The starting design is an antibody Fv with no reliably predicted position on its target, the small ribosomal subunit protein uS11 of Acinetobacter baumannii. Every structure and binding outcome here is a prediction, with no experimental measurement behind it.

Target sequence: MAKDTRTRKKVTRTVSEGVAHIHASFNNTIVTITDRQGNALAWATSGGQGFRGSRKSTPFAAQVAAEVAGKAALDYGLKNLDVLVKGPGPGRESAVRALGAVGYKINSITDVTPIPHNGCRPPKKRRV

Starting design: VH: QVQLQESGPGLVKPSQTLSLTCSFSGFSDDDDDVSLGWIRQPSGKGLEWLAYILSNGNELYNPSLKSRLTISKDTSKNQVSLKITSVTAADTAVYFCARLLTSGFDYWGQGTLVTVSS VL: DIQMTQSTSSLSASVGDRVTITCRASQRISKQLAWYQQKPGKAVKLLIYYTSKLQSGVPSRFSGSGSGTDYTLTISSLQQEDFATYFCQQSYKTSYTFGQGTKLEIK

Modelled complex:
């Protein structure tokens, strides 16, 4: 039997898909938006928006970073984002919500935080 | 005090690979999510960004030069490196290493002159 | 790529003058605009980011403004040490581009 008798009436525009990488450390939130091949299209950090010290590590600063990166990436025609979230910082939920508020459809949210190996302590970041 | 220091060969022959190294220090704990990059300036001309590497490891390249550029970061040595293959006289410039925040390059090295000449 | 145009390549002024340097983007950049100062023999210095935010350690006589495609750097009272070349730069797209520069010469 003929399959679906509805023919494609009109080719719709291809929806561009991307990946949002949210790294929420204790001190900062970085939001990077890439294509499916990992090429960065836009990025922002809360520190880069002029937040410093304790204000840099807030959910609001993370929201601003996500808004900046998200708005810039719209120019590439992106509509849908897979979101990868890394780190324990306070801005992770705020950044994801801000991407939705910019207008993206969030296809998925995946936590990719590395699990530390038992018996190892992460090295302290060195100031030099 | 943030410090950035470029090191390069000074003189490179056409068709060879130009290798540059940037040593960085003085970043505070609040700066652990910053990025580093390379900008060049031919004599008497404007600034041209080349490549930068984000704190999360993502690499971005100037599209007009992308096939010739490789940026890398060695966190154990606090160094960022750039290679430019198949150089010509058009690659003669002062090369700067700079720290990048989203809104701009907030600290720059003094630059290192590289001349491409036979 | 977003082209950044500084239509004035050289500008002369006297100490104490108010100086304005302009920069035009080929498309809107949502205020993602920085200004830099370059002096011979010195490291390039960030002055202004996000159109109007003053970088730490930069004198308050420097200010920035603009929106859409048109941006300005203003020095409210020119000092001897402000002799330099000034560049704008957009950070709206990852292909960061710079203006050609405006050389500020003191009369």
């Amino acid at each position: 039997m003929a399959k679906d008798t509805r023919t494609r009436k009109k080719v719709t525009r291809t929806v561009s898909e991307g990946v949002a990488h949210i790294h929420a450390s204790f001190n900062n939130t970085i939001v990077t938006i890439t294509d499916r091949q990992g090429n960065a299209l836009a990025w922002a950090t809360s520190g880069g928006q002029g937040f410093r010290g304790s204000r840099k590590s807030t959910p609001f600063a993370a929201q601003v970073a996500a808004e900046v990166a998200g708005k810039a990436a719209l120019d590439y025609g992106l509509k849908n984002l897979d979101v990868l979230v890394k780190g324990p910082g306070p801005g992770r939920e705020s950044a994801v919500r801000a991407l939705g508020a910019v207008g993206y459809k969030i296809n998925s949210i995946t936590d990719v935080t590395p699990i530390p190996h038992n018996g190892c302590r992460p090295p302290k970041k060195r100031r030099v | 005090q943030v410090q950035l220091q470029e090191s390069g060969p000074g003189l490179v022959k056409p068709s060879q690979t130009l290798s540059l190294t940037c040593s960085f220090s003085g970043f505070s704990d609040d700066d652990d999510d910053v990025s580093l990059g390379w900008i060049r300036q031919p004599s008497g001309k404007g600034l041209e960004w080349l490549a930068y590497i984000l704190s999360n490891g993502n690499e971005l390249y100037n599209p007009s030069l992308k096939s010739r550029l490789t940026i890398s970061k060695d966190t154990s040595k606090n160094q960022v490196s750039l290679k430019i293959t198949s150089v010509t006289a058009a690659d003669t410039a002062v090369y700067f290493c700079a720290r990048l925040l989203t809104s701009g390059f907030d600290y720059w090295g003094q630059g290192t002159l590289v001349t491409v000449s036979s | 790529d977003i082209q950044m145009t500084q239509s004035t390549s050289s500008l002369s002024a006297s100490v104490g003058d108010r100086v304005t340097i302009t920069c035009r983007a080929s498309q809107r950049i949502s205020k993602q605009l920085a200004w830099y100062q370059q002096k011979p023999g010195k490291a390039v210095k960030l002055l202004i980011y996000y159109t109007s935010k003053l970088q730490s350690g930069v004198p308050s006589r420097f200010s920035g403004s603009g929106s859409g495609t048109d941006y300005t750097l203003t020095i409210s009272s020119l000092q001897q040490e402000d002799f330099a070349t000034y560049f704008c730069q957009q950070s709206y797209k990852t292909s960061y581009t710079f203006g050609q520069g405006t050389k500020l010469e003191i009369k």

Residues are numbered sequentially along each chain rather than by an antibody scheme, and those marked heavy or light belong to the binder. Each candidate is made from the working design, the best one so far.

The first candidate carries heavy S35N in CDR-H1 and heavy E59T in CDR-H2. For binding to the target, these swaps are predicted to be inconsequential. The antibody still finds no definite placement, so there are no contacts to compare, and the starting design stays.

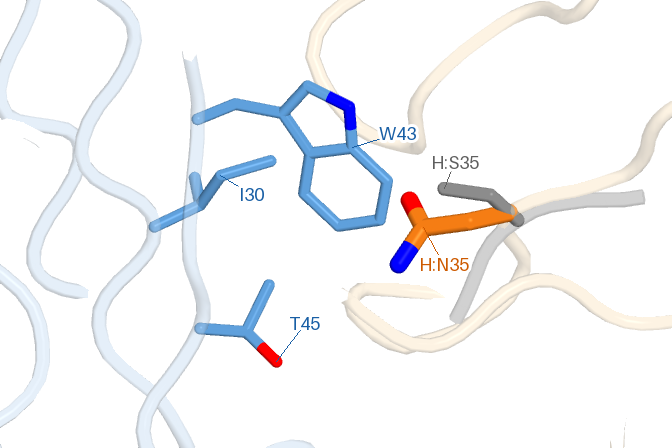
Heavy S35N is shown with the old side chain gray, the new one orange, and target Ile30, Trp43 and Thr45 blue. These views use one predicted model apiece and draw its polar contacts as dashes; the discussion ignores those that don't recur across predictions.

Upon heavy L60S in CDR-H2 and light K93R in CDR-L3, the modelled complex forms more readily. The antibody now has a defined position, with light Arg93 lying against target Asp75 and Tyr76 and forming a salt bridge to the aspartate. Arginine's flat, charged tip suits such an acidic and aromatic patch of helix. Heavy Ser60 makes no lasting contact but may help indirectly. Both swaps enter the working design.

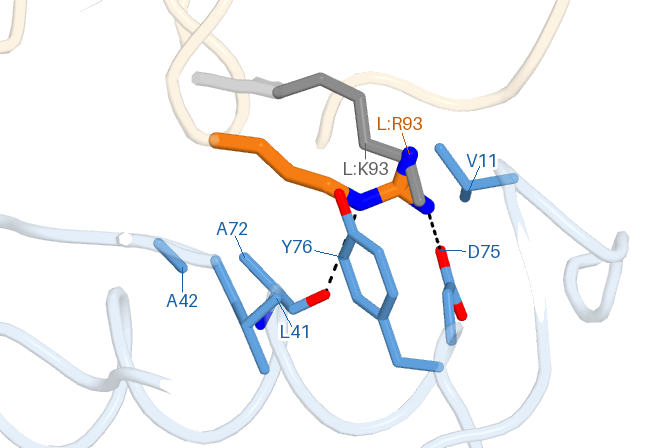
Light K93R is shown with target residues including Ala72, Asp75 and Tyr76.

From what the model says, heavy S35N and E59T, tried on this new background, likely have little effect on binding. Heavy Asn35 meets target Trp43 where serine had no regular partner, while heavy position 59 stays free. The antibody shifts, bringing CDR-H1 to target Ser25 and Asn27, but the added contacts yield no clear benefit, and neither swap is kept.

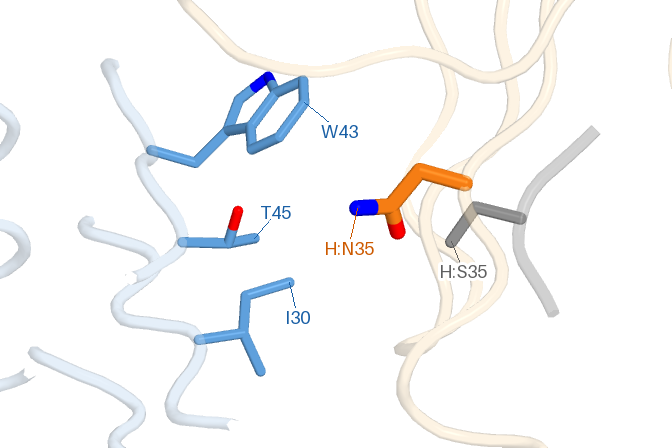
Heavy S35N appears beside target Ile30, Trp43 and Thr45.

For predicted binding, heavy E59T and L101V with light Q32N and K53R are very harmful. Heavy Leu101 had grazed target Trp43 and Gly48, light Gln32 target Val68, and light Lys53 target Gln49. Now the antibody cannot be placed reliably. Such faint contacts do not explain so large a loss, and the candidate is dropped.

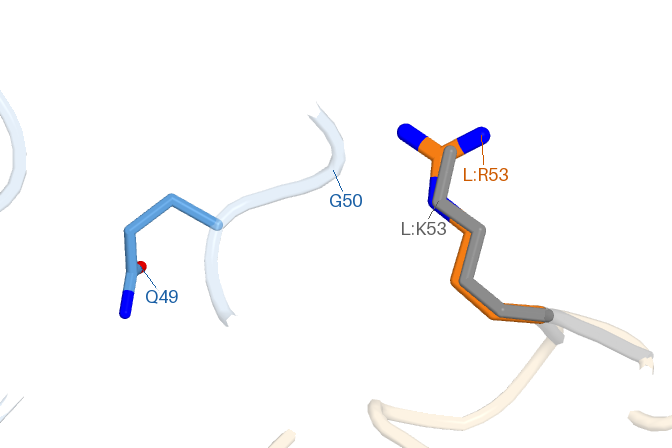
Light K53R is shown near target Gln49 and Gly50, with the old binder laid onto the new pose.

Upon heavy N58S, E59I and S60L with light R93K, the complex is predicted to form far less readily. The defined placement disappears, along with light Arg93's salt bridge and heavy Asn58's glancing contact with target Thr32, Thr34 and Ala40. Undoing both accepted swaps is a plausible cause, though the other changes may contribute. The working design stands.

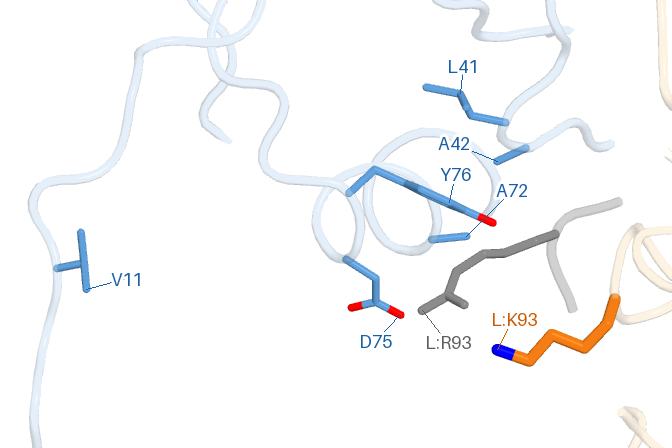
Light R93K is drawn with target residues including Val11, Asp75 and Tyr76.

According to the model, heavy S35N and N58I with light K31S and T94N likely enhance binding. The antibody repositions, and heavy Ile58 rests on target His21 and Thr32, where a branched, nonpolar side chain may cover the strand surface better than asparagine. Light Asn94 trades threonine's packing against target Ala40 and Leu41 for a hydrogen bond to the Ala40 backbone. Heavy Asn35 skims target Ile30, Trp43 and Thr45, while light position 31 remains unengaged. No swap can be credited alone, and all four are carried forward.

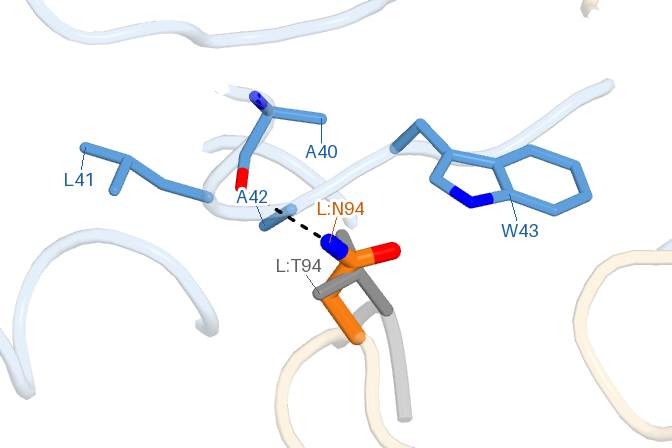
Light T94N is shown with target Ala40, Leu41, Ala42 and Trp43.

For binding in the model, light R28N and N94Y are probably harmful. Light Tyr94 lies against target Ala40, Leu41 and Tyr76 and forms a backbone-to-backbone hydrogen bond with Leu41, replacing asparagine's bond to Ala40. Light position 28 has no steady partner either way. The antibody shifts, perhaps to accommodate the ring, and heavy Asp33 loses its hydrogen bond to target Ser25. The pair is set aside.

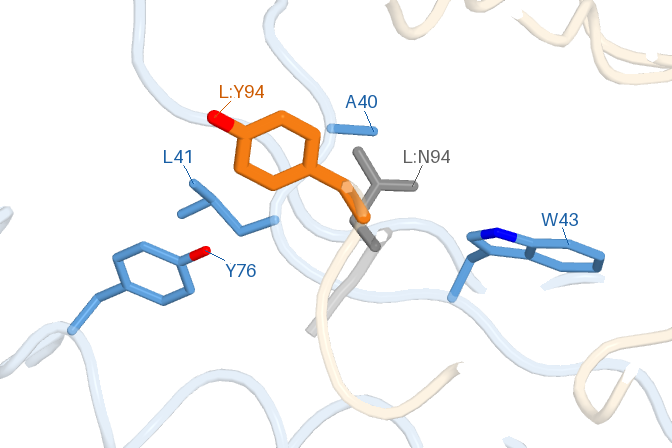
Light N94Y appears with target Ala40, Leu41, Trp43 and Tyr76.

Upon heavy L54F and N56F, the computed complex forms less readily. Heavy Leu54 had covered target Ile30 and Trp43, whereas phenylalanine keeps only Trp43. Heavy Phe56 spreads over target His21, Ile22, His23, Lys86 and Val112, but cannot supply asparagine's hydrogen bond to Thr32. Heavy Tyr52 also loses its bond to target Trp43. Broader packing apparently fails to repay these specific interactions, so neither swap stays.

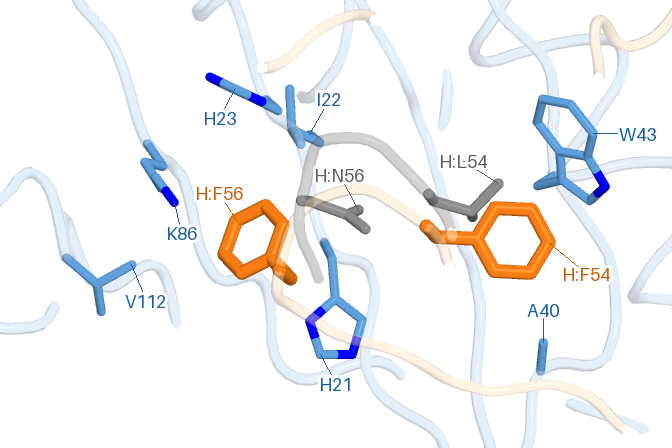
Heavy N56F and L54F are shown with target residues including His21, His23 and Trp43.

From what the model says, heavy Y52F with light R93N likely diminishes binding greatly. No dependable placement remains. Phenylalanine lacks the hydroxyl with which heavy Tyr52 presumably bonded to target Trp43, and asparagine lacks the reach of light Arg93, which lay against target Val11 and Tyr76. Either loss could be responsible, and both swaps are discarded.

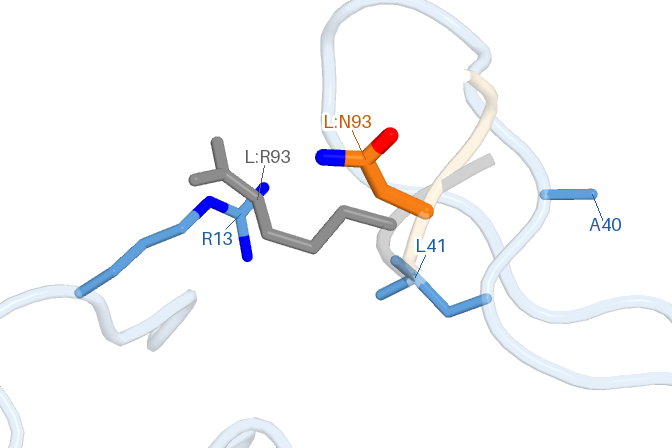
Light R93N is shown near target Arg13, Ala40 and Leu41, with the old binder laid onto the new pose.

For binding to the target, heavy D29Q, D33N and I58L with light Y92K are predicted to be harmful. Heavy Gln29 gives up aspartate's salt bridge to target Lys56 for a backbone hydrogen bond to Asn27, while heavy Asn33 preserves the old contacts. Heavy Leu58 retains target Thr32 but leaves His21 for Thr34, and nearby heavy Asn56 loses its hydrogen bond. Light Lys92 turns a hydrogen bond with target Asp75 into a salt bridge, seemingly too little compensation. The working design is unchanged.

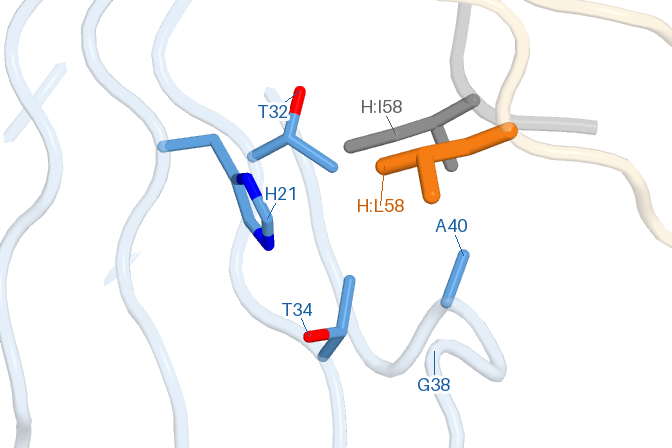
Heavy I58L is drawn with target His21, Thr32, Thr34, Gly38 and Ala40.

Upon heavy D30N and D33T, the modelled complex probably forms less readily. Heavy position 30 only brushes target Asn27 in either form. Heavy Thr33 bonds to target Asn28 instead of Ser25 and adds packing against His23 and Ile30. Although CDR-H1 gains other hydrogen bonds, heavy Asn56 loses its bond to target Thr32. That loss, or the reduced negative charge facing a basic target, may be the cost. Neither swap is retained.

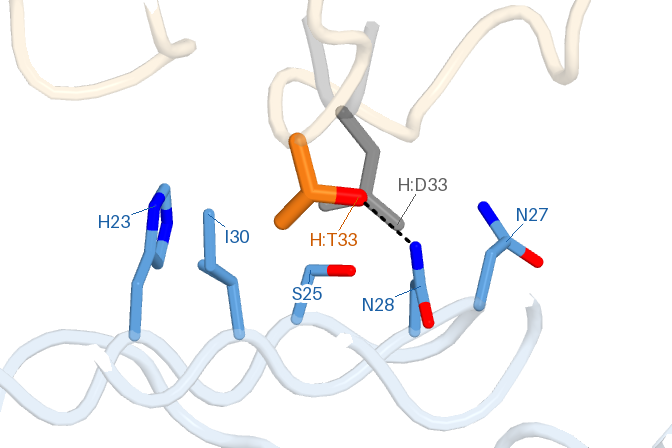
Heavy D33T appears with target His23, Ser25, Asn27, Asn28 and Ile30.

The model suggests that heavy T102S with light Y96W likely diminishes binding. Heavy Ser102 keeps threonine's contacts with target Ala44 and the Thr45 backbone, and adds packing on Trp43 and a hydrogen bond to Gln49. Light Trp96 presses against target Trp43, which tyrosine only grazed. However, the antibody moves and heavy Asn56 again lets go of target Thr32, which may outweigh the local gains. The candidate is dropped.

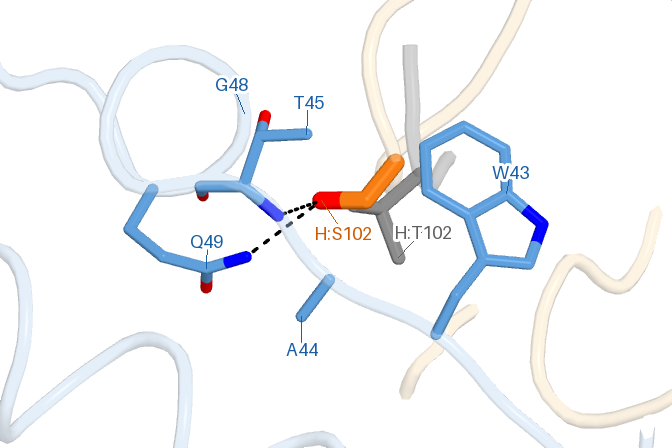
Heavy T102S is shown with target Trp43, Ala44, Thr45, Gly48 and Gln49.

For predicted binding, heavy N35S and L101Q with light R93K and N94T are probably harmful. In a shifted complex, heavy Ser35 loses asparagine's faint contacts, and heavy Gln101 only skims the surface. Light Lys93 forms a salt bridge with target Asp75 and bonds to the Ala72 backbone, but lacks arginine's packing on Val11 and Tyr76. Light Thr94 keeps the bond to target Ala40. The lost packing may matter, though no cause is isolated, and the swaps are left behind.

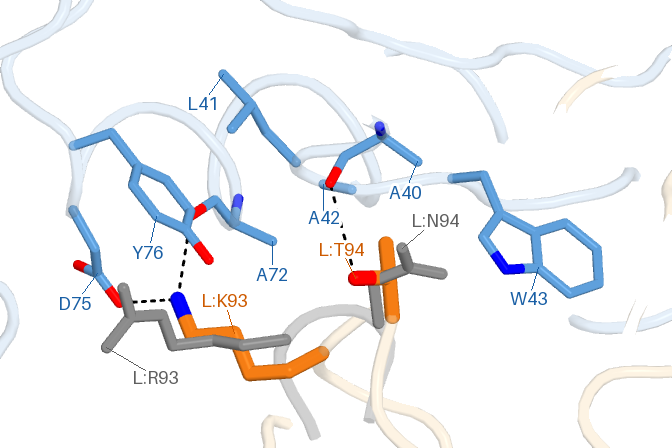
Light R93K and N94T are drawn with target residues including Ala40, Ala72, Asp75 and Tyr76.

Upon heavy N35F, L36F and L101V with light K53R, the complex is expected to form less readily. Heavy Phe35 settles onto target Ile30, Trp43 and Thr45, and light Arg53 gains a hydrogen bond to the backbone of target Gln49. Contacts at heavy positions 36 and 101 are unchanged. The antibody shifts, possibly pushed by the added bulk, and heavy Asp33 loses its bond to target Ser25. The working design stays.

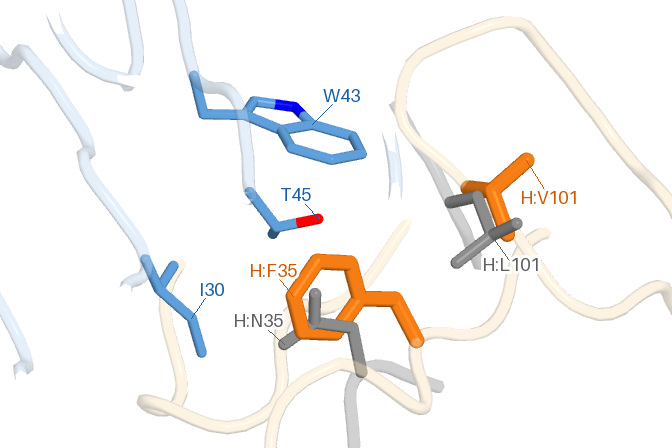
Heavy N35F and L101V appear with target Ile30, Trp43 and Thr45.

From what the model says, heavy S28P with light Y96L likely diminishes binding. Light Leu96 loses tyrosine's slight touch on target Trp43, heavy position 28 stays unengaged, and heavy Asp30 and Asp32 gain salt bridges to target Arg121. These contacts do not readily explain the decline, and the pair is not kept.

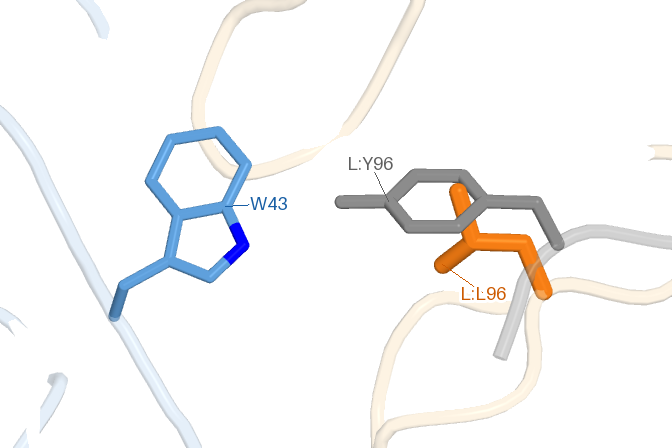
Light Y96L is shown beside target Trp43.

For binding to the target, heavy L101V and light R28S are computed to be harmful. Heavy Val101 grazes target Trp43 as leucine did and also brushes Gly48, while light position 28 still lacks a regular partner. Elsewhere, CDR-H1 reaches the target's basic tail, but light Tyr92 loses its hydrogen bond to target Asp75, so the harm may be indirect. Both swaps are set aside.

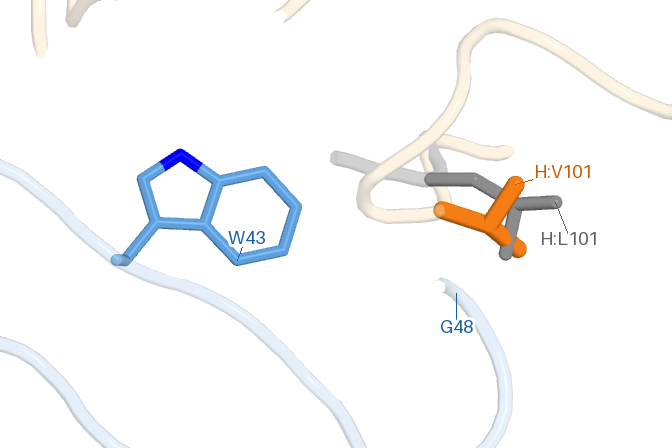
Heavy L101V is drawn with target Trp43 and Gly48.

Upon heavy E59T and S103A, the modelled complex forms more readily. Heavy Thr59 just reaches target Ala40, where glutamate had no lasting contact, and heavy position 103 in CDR-H3 engages nothing steadily before or after. The contacts explain little, though a subtle effect on loop shape is possible. Heavy E59T has been tried only in combinations, so its share is unknown. Both swaps are kept.

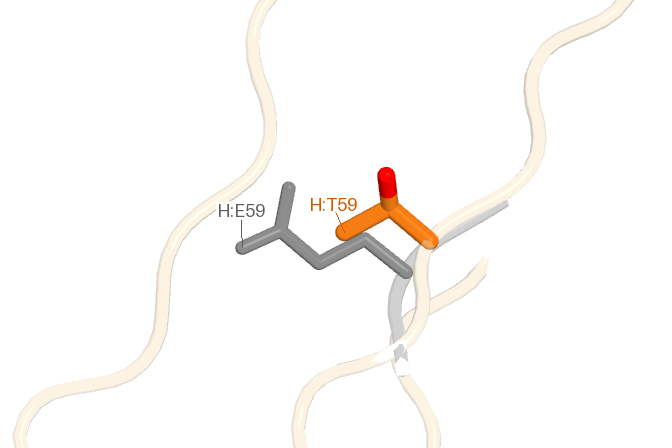
Heavy E59T is shown with no target residue close enough to be drawn.

This candidate is the best overall, carrying heavy S35N, N58I, E59T, L60S and S103A with light K31S, K93R and T94N. It is predicted to bind far better than the start, with moderate confidence in its interface.

Final design: VH: QVQLQESGPGLVKPSQTLSLTCSFSGFSDDDDDVNLGWIRQPSGKGLEWLAYILSNGITSYNPSLKSRLTISKDTSKNQVSLKITSVTAADTAVYFCARLLTAGFDYWGQGTLVTVSS VL: DIQMTQSTSSLSASVGDRVTITCRASQRISSQLAWYQQKPGKAVKLLIYYTSKLQSGVPSRFSGSGSGTDYTLTISSLQQEDFATYFCQQSYRNSYTFGQGTKLEIK

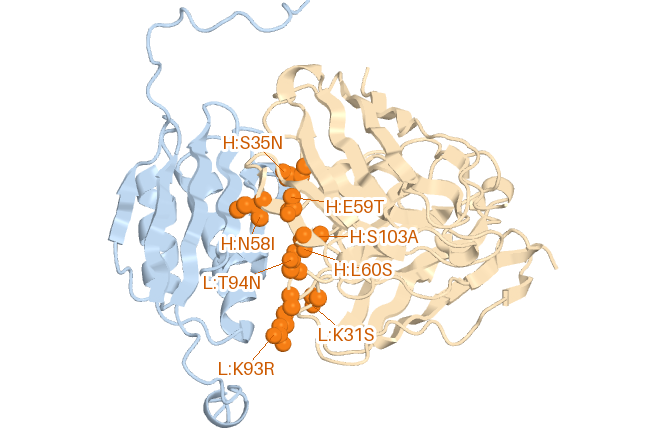
The final complex is shown with the target pale blue, the binder pale orange, and side chains that differ from the start as orange spheres.

The predictions favor a binder that covers the target's strands around Trp43 with moderately sized nonpolar side chains and well-placed hydrogen bonds. Heavy Tyr52, Leu54 and Leu100 surround that tryptophan, with the tyrosine also bonding to it. Branched heavy Ile58 covers target His21 and Thr32, and small, polar heavy Asn56 bonds to Thr32, an interaction missing from several poorer candidates. Heavy Leu101 rests on target Gly48, heavy Thr102 holds the backbone of target Thr45, and light Tyr50 bonds to target Gln49.

Around this core, the predictions favor acidic heavy Asp29 and Asp33 facing target Lys56 and Ser25. In CDR-L3, they favor hydrogen-bonding light Tyr92 and long, basic light Arg93 at target Asp75 and Tyr76, with compact light Asn94 bonding to the backbone of target Ala40. Since every swap came with others, these preferences are inferences. The combinations to avoid add large rings at heavy 35, 54 and 56 or light 94 and 96, neutralize the CDR-H1 aspartates, or replace heavy Tyr52, heavy Leu101 or light Arg93. On this target, new contacts seldom improve predicted binding when they displace established hydrogen bonds.